# Shaping a nanobody against a DUF86 protein

The target is a DUF86 domain-containing protein from a Phycisphaerae bacterium. The site is a largely helical surface, bordered by a loop carrying a proline and an exposed aspartate.

Target sequence: MSPRSPLARLDDMLEAVEKILRYTAGMTSDQLQADAKTLDAVIMNFSVLGEAASAVPDGIQSRWPDIPWRVITDMRNVITHQYFKVSPEILWETIQTQAPPLAEQLRDLVRTLEGESP

Starting nanobody: QVQLVESGGGSVQAGGSLRLSCAASGVLDDIKAMGWFRQAPGKQREFVAAIAKRGGRTYYADSVKGRFTITRDNAKNTMYLQMDSLKPEDTAVYYCNAYSYSSFYWSYVYWGQGTQVTVSS

The two are predicted to dock like this:
């Protein structure tokens, strides 16, 4: 049996990050900014990521301190529509440089916890 | 306020090895992790490897797992990428980068200028 809700929350985080990467694959920054539908989907998945992170127990967070749990949890406060409309290059840079290593961190985390389940 | 300088690139035959270095200087207090990305001609820049400053956890793209090893010398502020069993598809410009996290930005990213790695068959 899987660990209770923590694994589900971590799977939600991983799925959200993978969607962000998949939706923006092959794009340029200008193309993303011009594609309101894709941009809205990306922003929604950052919000899903933050909500799922807020539900991950502190005991797990402390085992992976290199994941920026506080920043991720505060996504709605960090990713205001004003903020990313003012600095679209920052959104793009976050997607290009932070999402790939985070996906690997979450895969490592999920794999580790699954190995601890009976 | 952070400068990153890559070195160690070059040309090798398939199956060979190279070791890249990335020396960091400047105001490093807020750097949380360092990593490598690469860009082949006509392709998008792709993640290769990263290493956390705290705890030393390492992360690798699937395409390099088992062949590349990232390490960090905190005393020298230098990161290394040992690349073994190189393949022609590893040919790219390799960029080191460094991350910080702040309450205003998810990340603040610094990049080196890149070093060429060429693997011939």

Residues are numbered sequentially along each chain, not by an antibody scheme. Every structure and outcome here comes from computer prediction, with nothing measured at the bench. Each mutant is compared with the current lead, the best design so far.

## Contacts from CDR1 and CDR3

What does K32Y/R54L/S103D/W106R do to the starting nanobody? Its Lys32, Arg54 and Ser103 have no steady contacts, while Trp106 sits deep among target residues including Phe46, Val71, Met75 and Leu102.

Predicted affinity rises, and this mutant becomes the current lead. Tyr32 lies against target Asp66 and Pro68, Leu54 meets target Pro65, and Asp103 stays free. Arg106 only grazes target Tyr83 and Ile90. Covering the loop prolines with nonpolar surface may outweigh losing the tryptophan, though no substitution is tested alone.

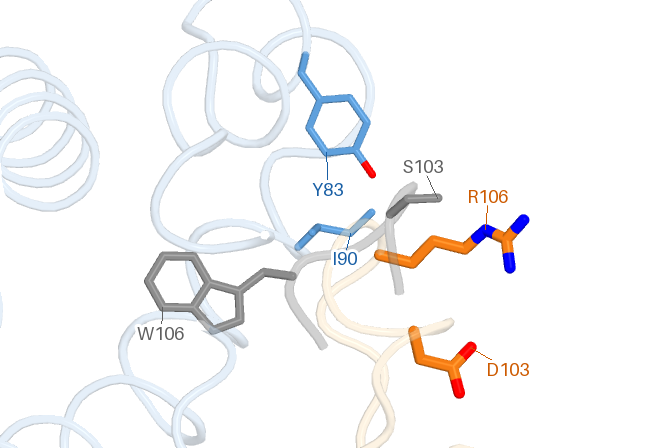
W106R and S103D near target Tyr83 and Ile90, with old side chains gray, new ones orange and target residues blue. Here and below, any dashes link polar atoms that lie close in one sampled model; the text goes by what most predictions agree on, which may be fewer bonds.

How does Y32K/S107P fare? The lead's Tyr32 covers target Asp66 and Pro68, and its Ser107 brushes target Gln98.

Predicted affinity falls sharply. Pro107 rests against Gln98, but Lys32 finds no steady partner. Losing the ring on the target loop is a plausible cause, although proline could also constrain CDR3.

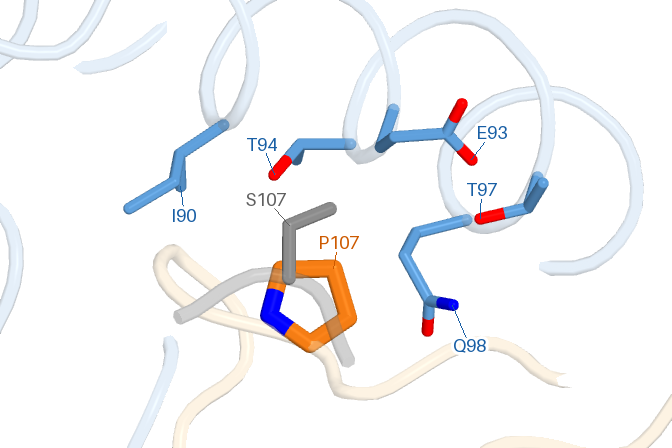
S107P beside target Thr94, Thr97 and Gln98.

What about L54Y/Y99I? Binder Leu54 touches target Pro65, while Tyr99 hydrogen-bonds to the backbone of target Thr97 and lies against Gln98 and Pro101.

The result is a steep fall in predicted affinity, with no reliable binding pose. Isoleucine cannot supply the tyrosine's hydrogen bond, which may matter, but the larger ring at binder position 54 could also contribute.

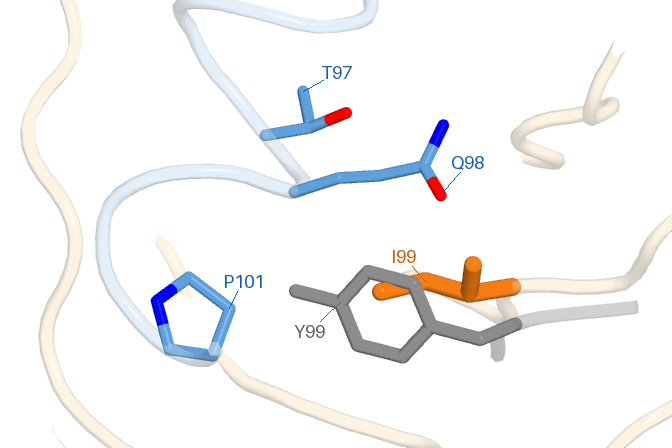
Y99I overlaid on the lead's pose, near target Thr97, Gln98 and Pro101.

## CDR2 and the acidic patch

Where does Y59L/Y99M/F104L/R106Y take the design? The lead's Tyr59 hydrogen-bonds to target Asp66 and lies along Glu104, Gln105 and Asp108. Its Tyr99 holds target Thr97, Phe104 has no steady partner, and Arg106 grazes target Tyr83 and Ile90.

Predicted affinity falls, and the nanobody docks differently. Leu59 moves to target Gln82, Lys85 and Val86, Met99 to Thr80 and Tyr83, and Leu104 to Glu93, Thr97 and Gln98. Tyr106 just reaches target Val71. Removing the tyrosines' hydrogen bonds may release the original orientation.

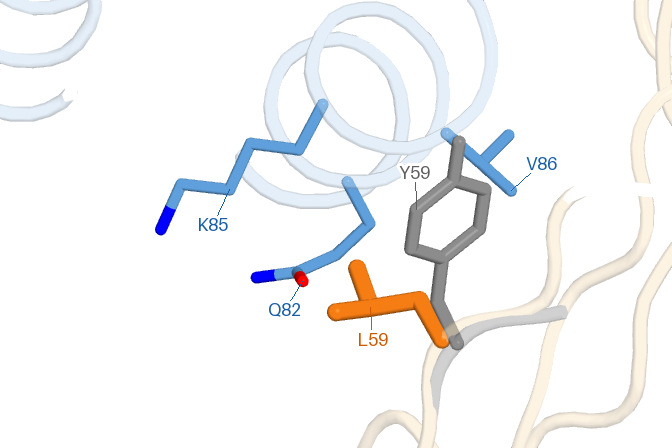
Y59L with target Gln82, Lys85 and Val86, the lead overlaid on the mutant's pose.

What happens with Y32W/L54M/Y59L/Y99L? The lead's Tyr32 and Leu54 cover the target loop, while Tyr59 and Tyr99 bond to target Asp66 and Thr97.

Predicted affinity drops a long way, again in a different pose. Trp32 lands on target Ile90, Met54 near Glu89, Leu59 on Gln82, Lys85 and Val86, and Leu99 on Tyr83. Hydrophobic bulk alone seems a poor replacement for the original fit.

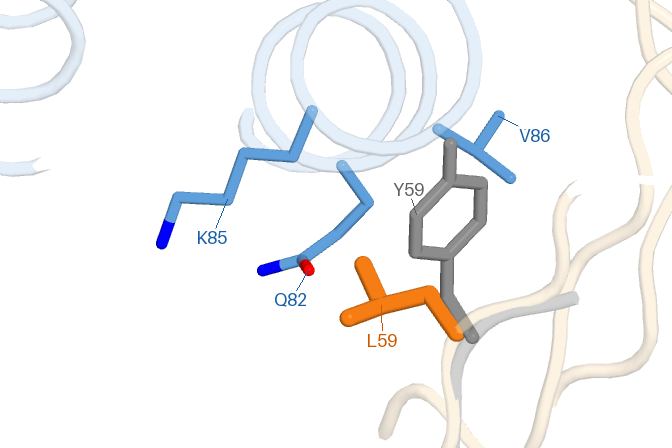
Y59L beside target Gln82, Lys85 and Val86, the lead overlaid on the mutant's pose.

How does the interface respond to Y32M/Y59F/Y99F/S107V? In the lead, Tyr32 covers target Pro68, Tyr59 and Tyr99 bond to target Asp66 and Thr97, and Ser107 skims target Gln98.

Predicted affinity falls steeply, and no dependable complex emerges. Phenylalanine keeps each ring but removes its hydroxyl, suggesting that those polar tips matter, although the other substitutions cloud the comparison.

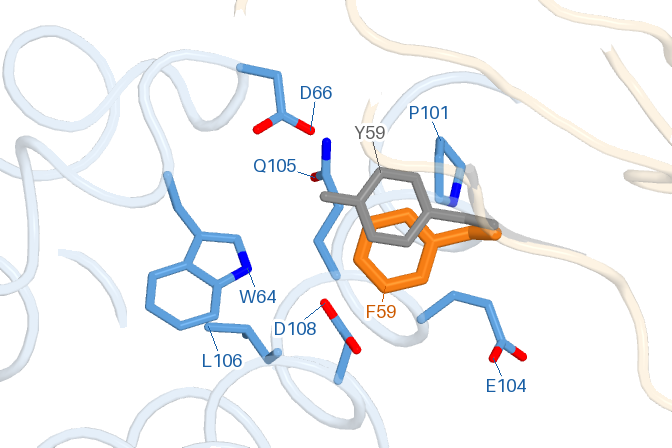
Y59F overlaid on the lead's pose, near target Asp66, Glu104, Gln105 and Asp108.

What is the effect of Y32F/R57Y/Y59V? Binder Tyr32 and Tyr59 both meet target Asp66. Binder Arg57 forms a salt bridge with target Asp108, hydrogen-bonds to the backbone of Arg63 and leans on Trp64.

A large fall in predicted affinity follows, with the pose left uncertain. The mutant gives up a positive charge and a hydrogen-bonding ring beside an acidic surface, and either loss could be costly.

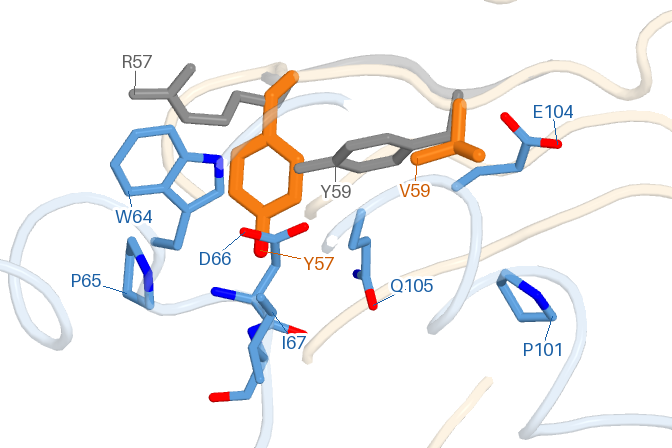
R57Y and Y59V overlaid on the lead's pose, near target Trp64, Asp66, Glu104 and Gln105.

What does A50Y/R57Q/Y105I change? The lead's Ala50 has no steady contact, Arg57 pairs with target Asp108, and Tyr105 touches target Val78.

Predicted affinity falls heavily, and the binder cannot be placed with confidence. Glutamine can hydrogen-bond but cannot form a salt bridge. That is one possible explanation, and crowding by Tyr50 is another.

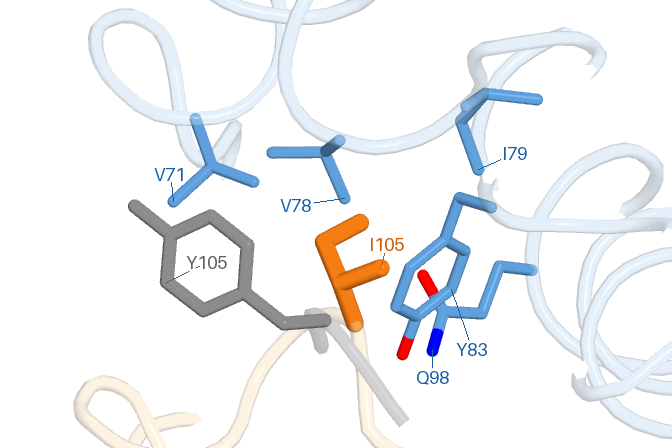
Y105I overlaid on the lead's pose, near target Val71, Val78 and Tyr83.

## CDR3 and the hydrophobic patch

How does A52G/F104G/R106F compare? Binder Ala52 rests on target Asp66, Phe104 has no steady partner, and Arg106 lightly touches target Tyr83 and Ile90.

Predicted affinity rises, making this the current lead. Phe106 settles against target Met75, Ile90 and Thr94, a largely nonpolar patch that plausibly suits a ring better than a charge. Gly104 stays free and Gly52 only brushes target Asp66, but the glycines may help by letting the loops adjust. The gain comes even though binder Tyr59 loses contact with Asp66.

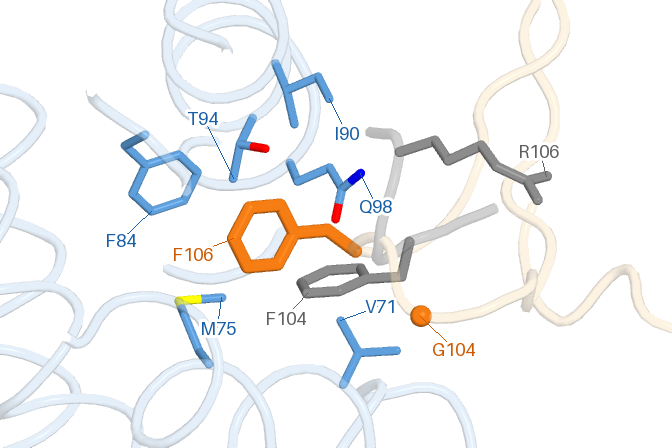
R106F and F104G near target Met75, Ile90 and Thr94, the previous design overlaid on the mutant's pose.

What comes of Y59I/Y105F/F106H? The lead's Tyr59 lies along target Glu104, Gln105 and Asp108, Tyr105 grazes target Val71, and Phe106 covers target Met75, Ile90 and Thr94.

Predicted affinity falls sharply as the pose shifts. Phe105 sinks among target Phe46, Val71, Met75 and Leu102, much as the starting Trp106 did. Ile59 moves to target Lys85 and Val86, and His106 hardly reaches Val71. Burying a ring apparently does not make up for the displaced contacts.

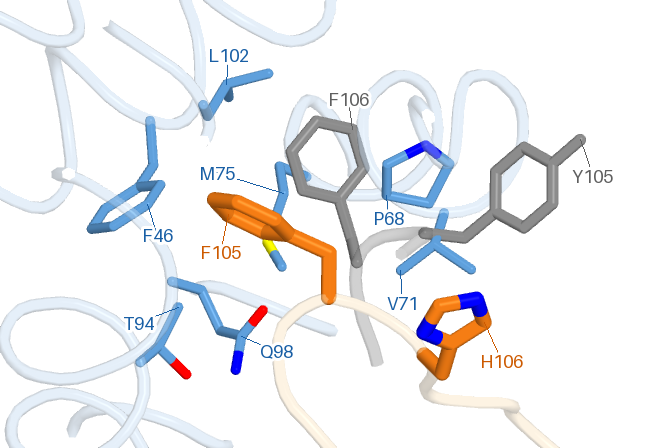
Y105F and F106H near target Phe46, Val71, Met75 and Leu102, the lead overlaid on the mutant's pose.

And R57Y/Y59H/Y105F/F106V? Binder Arg57 and Tyr59 meet at target Asp108, while Tyr105 skims target Val71 and Phe106 rests on the patch around target Met75.

Predicted affinity is far lower, with no trustworthy pose. Removing the salt bridge while shrinking the hydrophobic contact probably weakens separate parts of the interface at once.

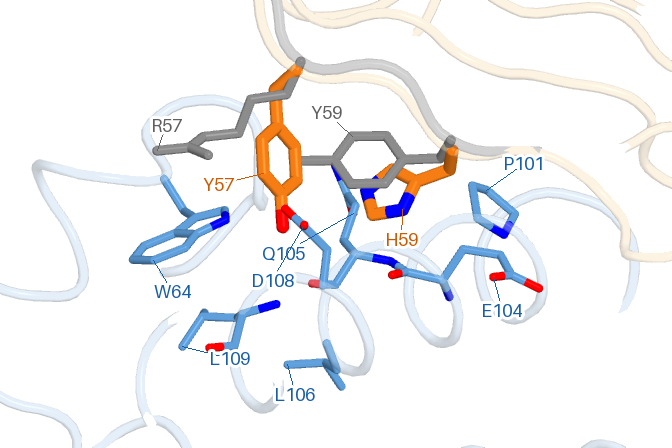
Y59H and R57Y overlaid on the lead's pose, near target Trp64, Glu104, Gln105 and Asp108.

## Around the target's Gln98 and Asp66

What does Y32L/Y99H/S107N bring? The lead's Tyr32 covers target Pro68 and Tyr99 bonds to the backbone of target Thr97. Its Ser107 now hydrogen-bonds to target Gln98, including through the backbone.

Predicted affinity falls substantially. Leu32 touches target Asp66 instead of Pro68, His99 bonds to target Gln98 instead of Thr97, and Asn107 only grazes target Gln82. A salt bridge from binder Arg45 to target Glu93 also disappears. The replacements probably lack the geometry to reproduce the lead's hydrogen bonds.

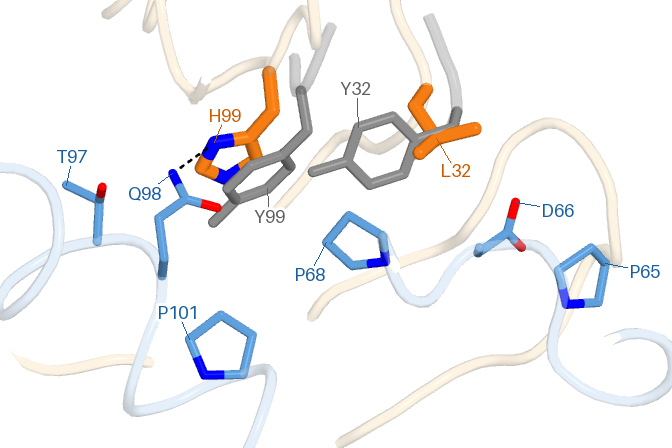
Y99H and Y32L with target Asp66, Pro68, Thr97 and Gln98.

How does L54D/G55A/G56D/S107P play out? Binder Leu54 and Gly56 skim the target loop, the backbone of Gly55 bonds to target Asp66, and Ser107 bonds to target Gln98.

There is a large drop in predicted affinity, and the binder reorients. Asp54, Ala55 and Asp56 make no steady contacts, while Pro107 moves to target Val78 and Thr94. The added negative charges may be repelled by Asp66, and proline lacks serine's hydrogen-bond donors.

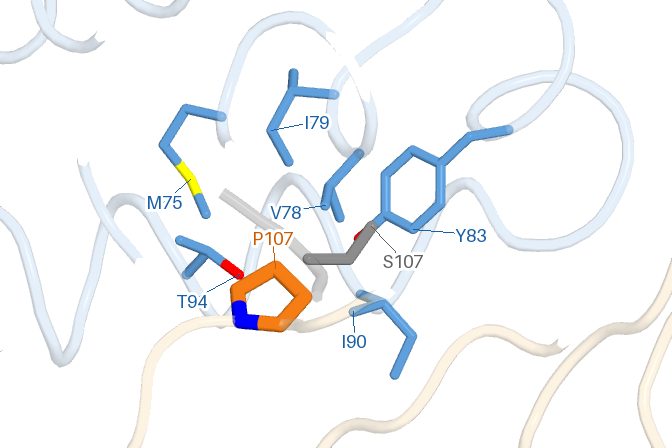
S107P near target Val78 and Thr94, the lead overlaid on the mutant's pose.

What follows from L54Y/R57F/V109H? The lead's Leu54 brushes target Pro65 and Asp66, Arg57 bridges to target Asp108, and Val109 lightly touches target Thr97 and Gln98.

Predicted affinity falls a long way, leaving no convincing pose. Phenylalanine might lie against target Trp64, but it offers neither arginine's charge nor its hydrogen bonds, a likely part of the loss.

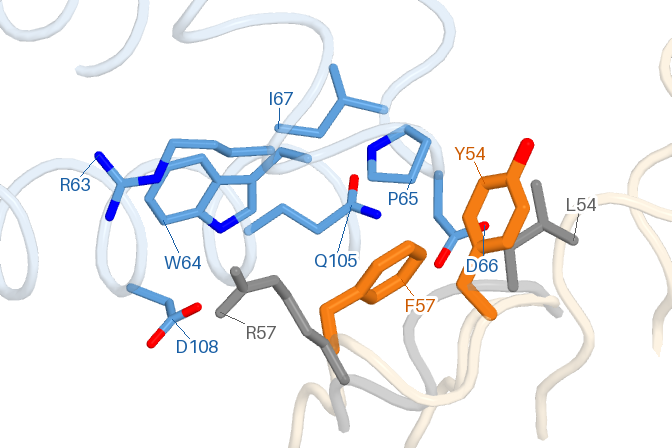
R57F and L54Y overlaid on the lead's pose, near target Trp64, Pro65, Asp66 and Asp108.

## The surface around the target's Pro101

What does A33L/Y105G do? Binder Ala33 has no steady contact, and Tyr105 only skims target Val71.

Predicted affinity rises, and the mutant takes over as the current lead. Leu33 reaches target Pro101, while Gly105 sits lightly by target Val71, Asp74 and Met75. The longer leucine may fill a gap, and dropping a little-used ring may let CDR3 settle, but their contributions cannot be separated.

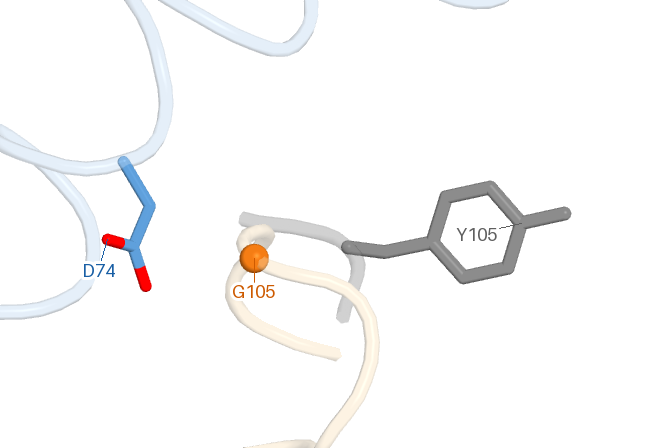
Y105G beside target Asp74, the previous design overlaid on the mutant's pose.

How does the design take L54Y/R57L/F106L? Its Leu54 touches target Pro65, Arg57 pairs with target Asp108, and Phe106 now lies against target Met75, Val78 and Tyr83.

Predicted affinity falls steeply, with no reliable docking. As in the other mutants lacking Arg57, the missing salt bridge is a suspect, though Tyr54 and Leu106 may share the blame.

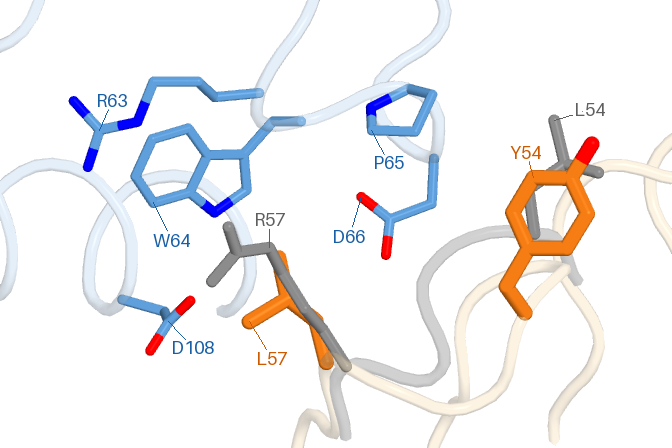
R57L and L54Y overlaid on the lead's pose, near target Arg63, Trp64, Pro65 and Asp108.

What about L33M/Y59H? The lead's Leu33 rests on target Pro101. Its Tyr59 again bonds to target Asp66 while lying along Glu104, Gln105 and Asp108.

Predicted affinity falls. Met33 keeps the Pro101 contact, His59 bonds to Asp108, and the CDR2 backbone gains hydrogen bonds to Asp66. However, binder Arg57 loses its salt bridge, Tyr32 leaves target Asp66, and Tyr99 leaves target Pro101. The shorter histidine may rearrange this network at a net cost.

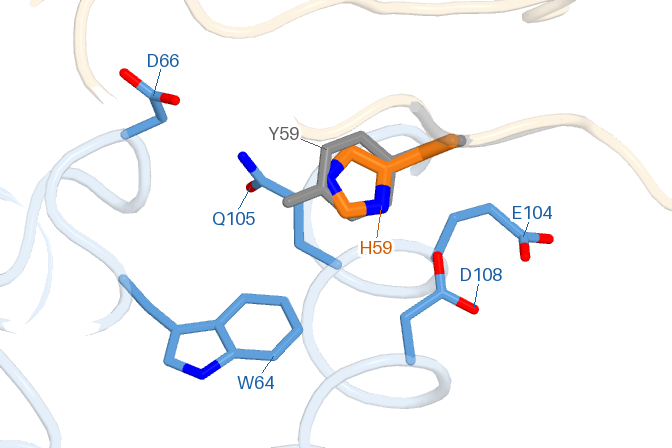
Y59H with target Asp66, Glu104, Gln105 and Asp108.

Where does L33S/R57P/Y99K/S107D leave things? Binder Leu33 and Tyr99 share target Pro101, Arg57 pairs with target Asp108, and Tyr99 and Ser107 bond to target Thr97 and Gln98, respectively.

Predicted affinity drops sharply, and the pose is unresolved. Nonpolar cover and polar partners change together, so no single cause stands out.

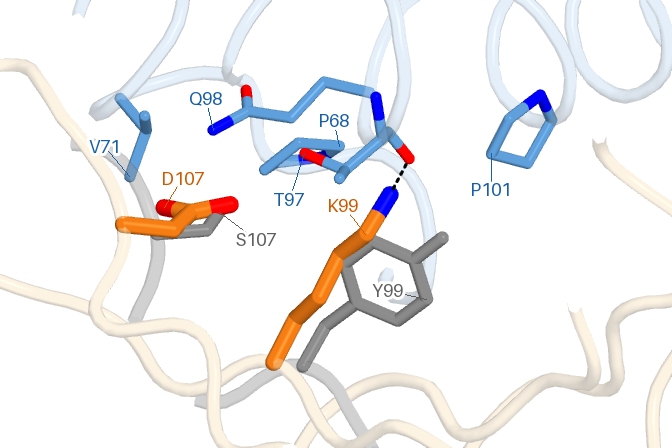
Y99K and S107D overlaid on the lead's pose, near target Thr97, Gln98 and Pro101.

How does Y59R/F106R fare? The lead's Tyr59 spans target Asp66, Glu104, Gln105 and Asp108, and its Phe106 meets target Met75, Val78 and Tyr83.

Predicted affinity falls far, with no credible pose. Arginine might seem suited to the acidic patch, but it may not reproduce tyrosine's fit. Arg106 appeared in an earlier lead, though returning to it probably sacrifices the ring's packing.

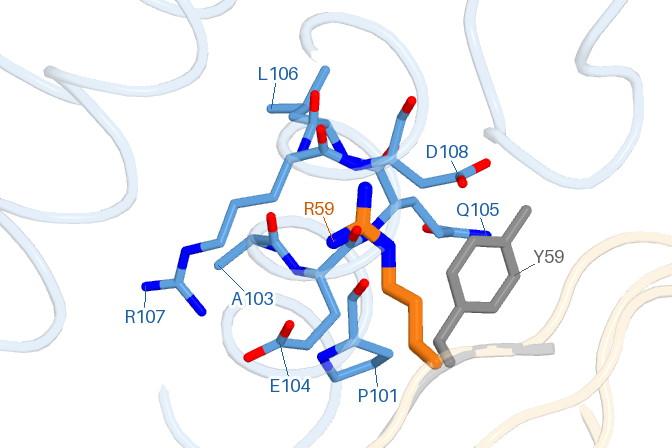
Y59R overlaid on the lead's pose, near target Glu104, Gln105 and Asp108.

## What this target wants

The best design is the lead that gained A33L/Y105G. Relative to the start, it carries K32Y/A33L/A52G/R54L/S103D/F104G/Y105G/W106F, and its predicted affinity is far higher, with a confidently modelled interface.

Its sequence: QVQLVESGGGSVQAGGSLRLSCAASGVLDDIYLMGWFRQAPGKQREFVAAIGKLGGRTYYADSVKGRFTITRDNAKNTMYLQMDSLKPEDTAVYYCNAYSYSDGGFSYVYWGQGTQVTVSS

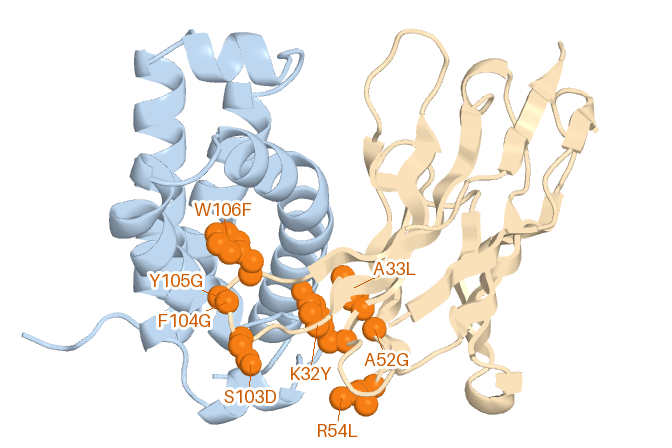
The whole complex, with the target pale blue, the binder pale orange and side chains that differ from the start as orange spheres.

The predictions favor keeping a polar core on the binder: Arg57 for target Asp108 and the Arg63 backbone, Tyr59 along the acidic patch, Tyr99 for the Thr97 backbone, and a small Ser107 for Gln98. Every mutant replacing any of these loses predicted affinity, although always alongside other substitutions. Beneath the loops, framework Phe37 and Trp111 rest on target Thr97, and Phe47 covers target Pro100 and Pro101.

Around that core, the predictions favor nonpolar cover for the target's prolines, with binder Tyr32 on Pro68, Leu33 on Pro101 and Leu54 on Pro65. Binder Phe106 suits the target's Met75, Val78 and Tyr83 patch, and the glycines just before it suggest that this stretch of CDR3 needs little bulk.

They argue against adding negative charge beside target Asp66, putting proline at binder position 107, or trading the hydrogen-bonding core for plain hydrophobic groups. They also give no reason to chase a deeply buried ring at the expense of contacts across the site.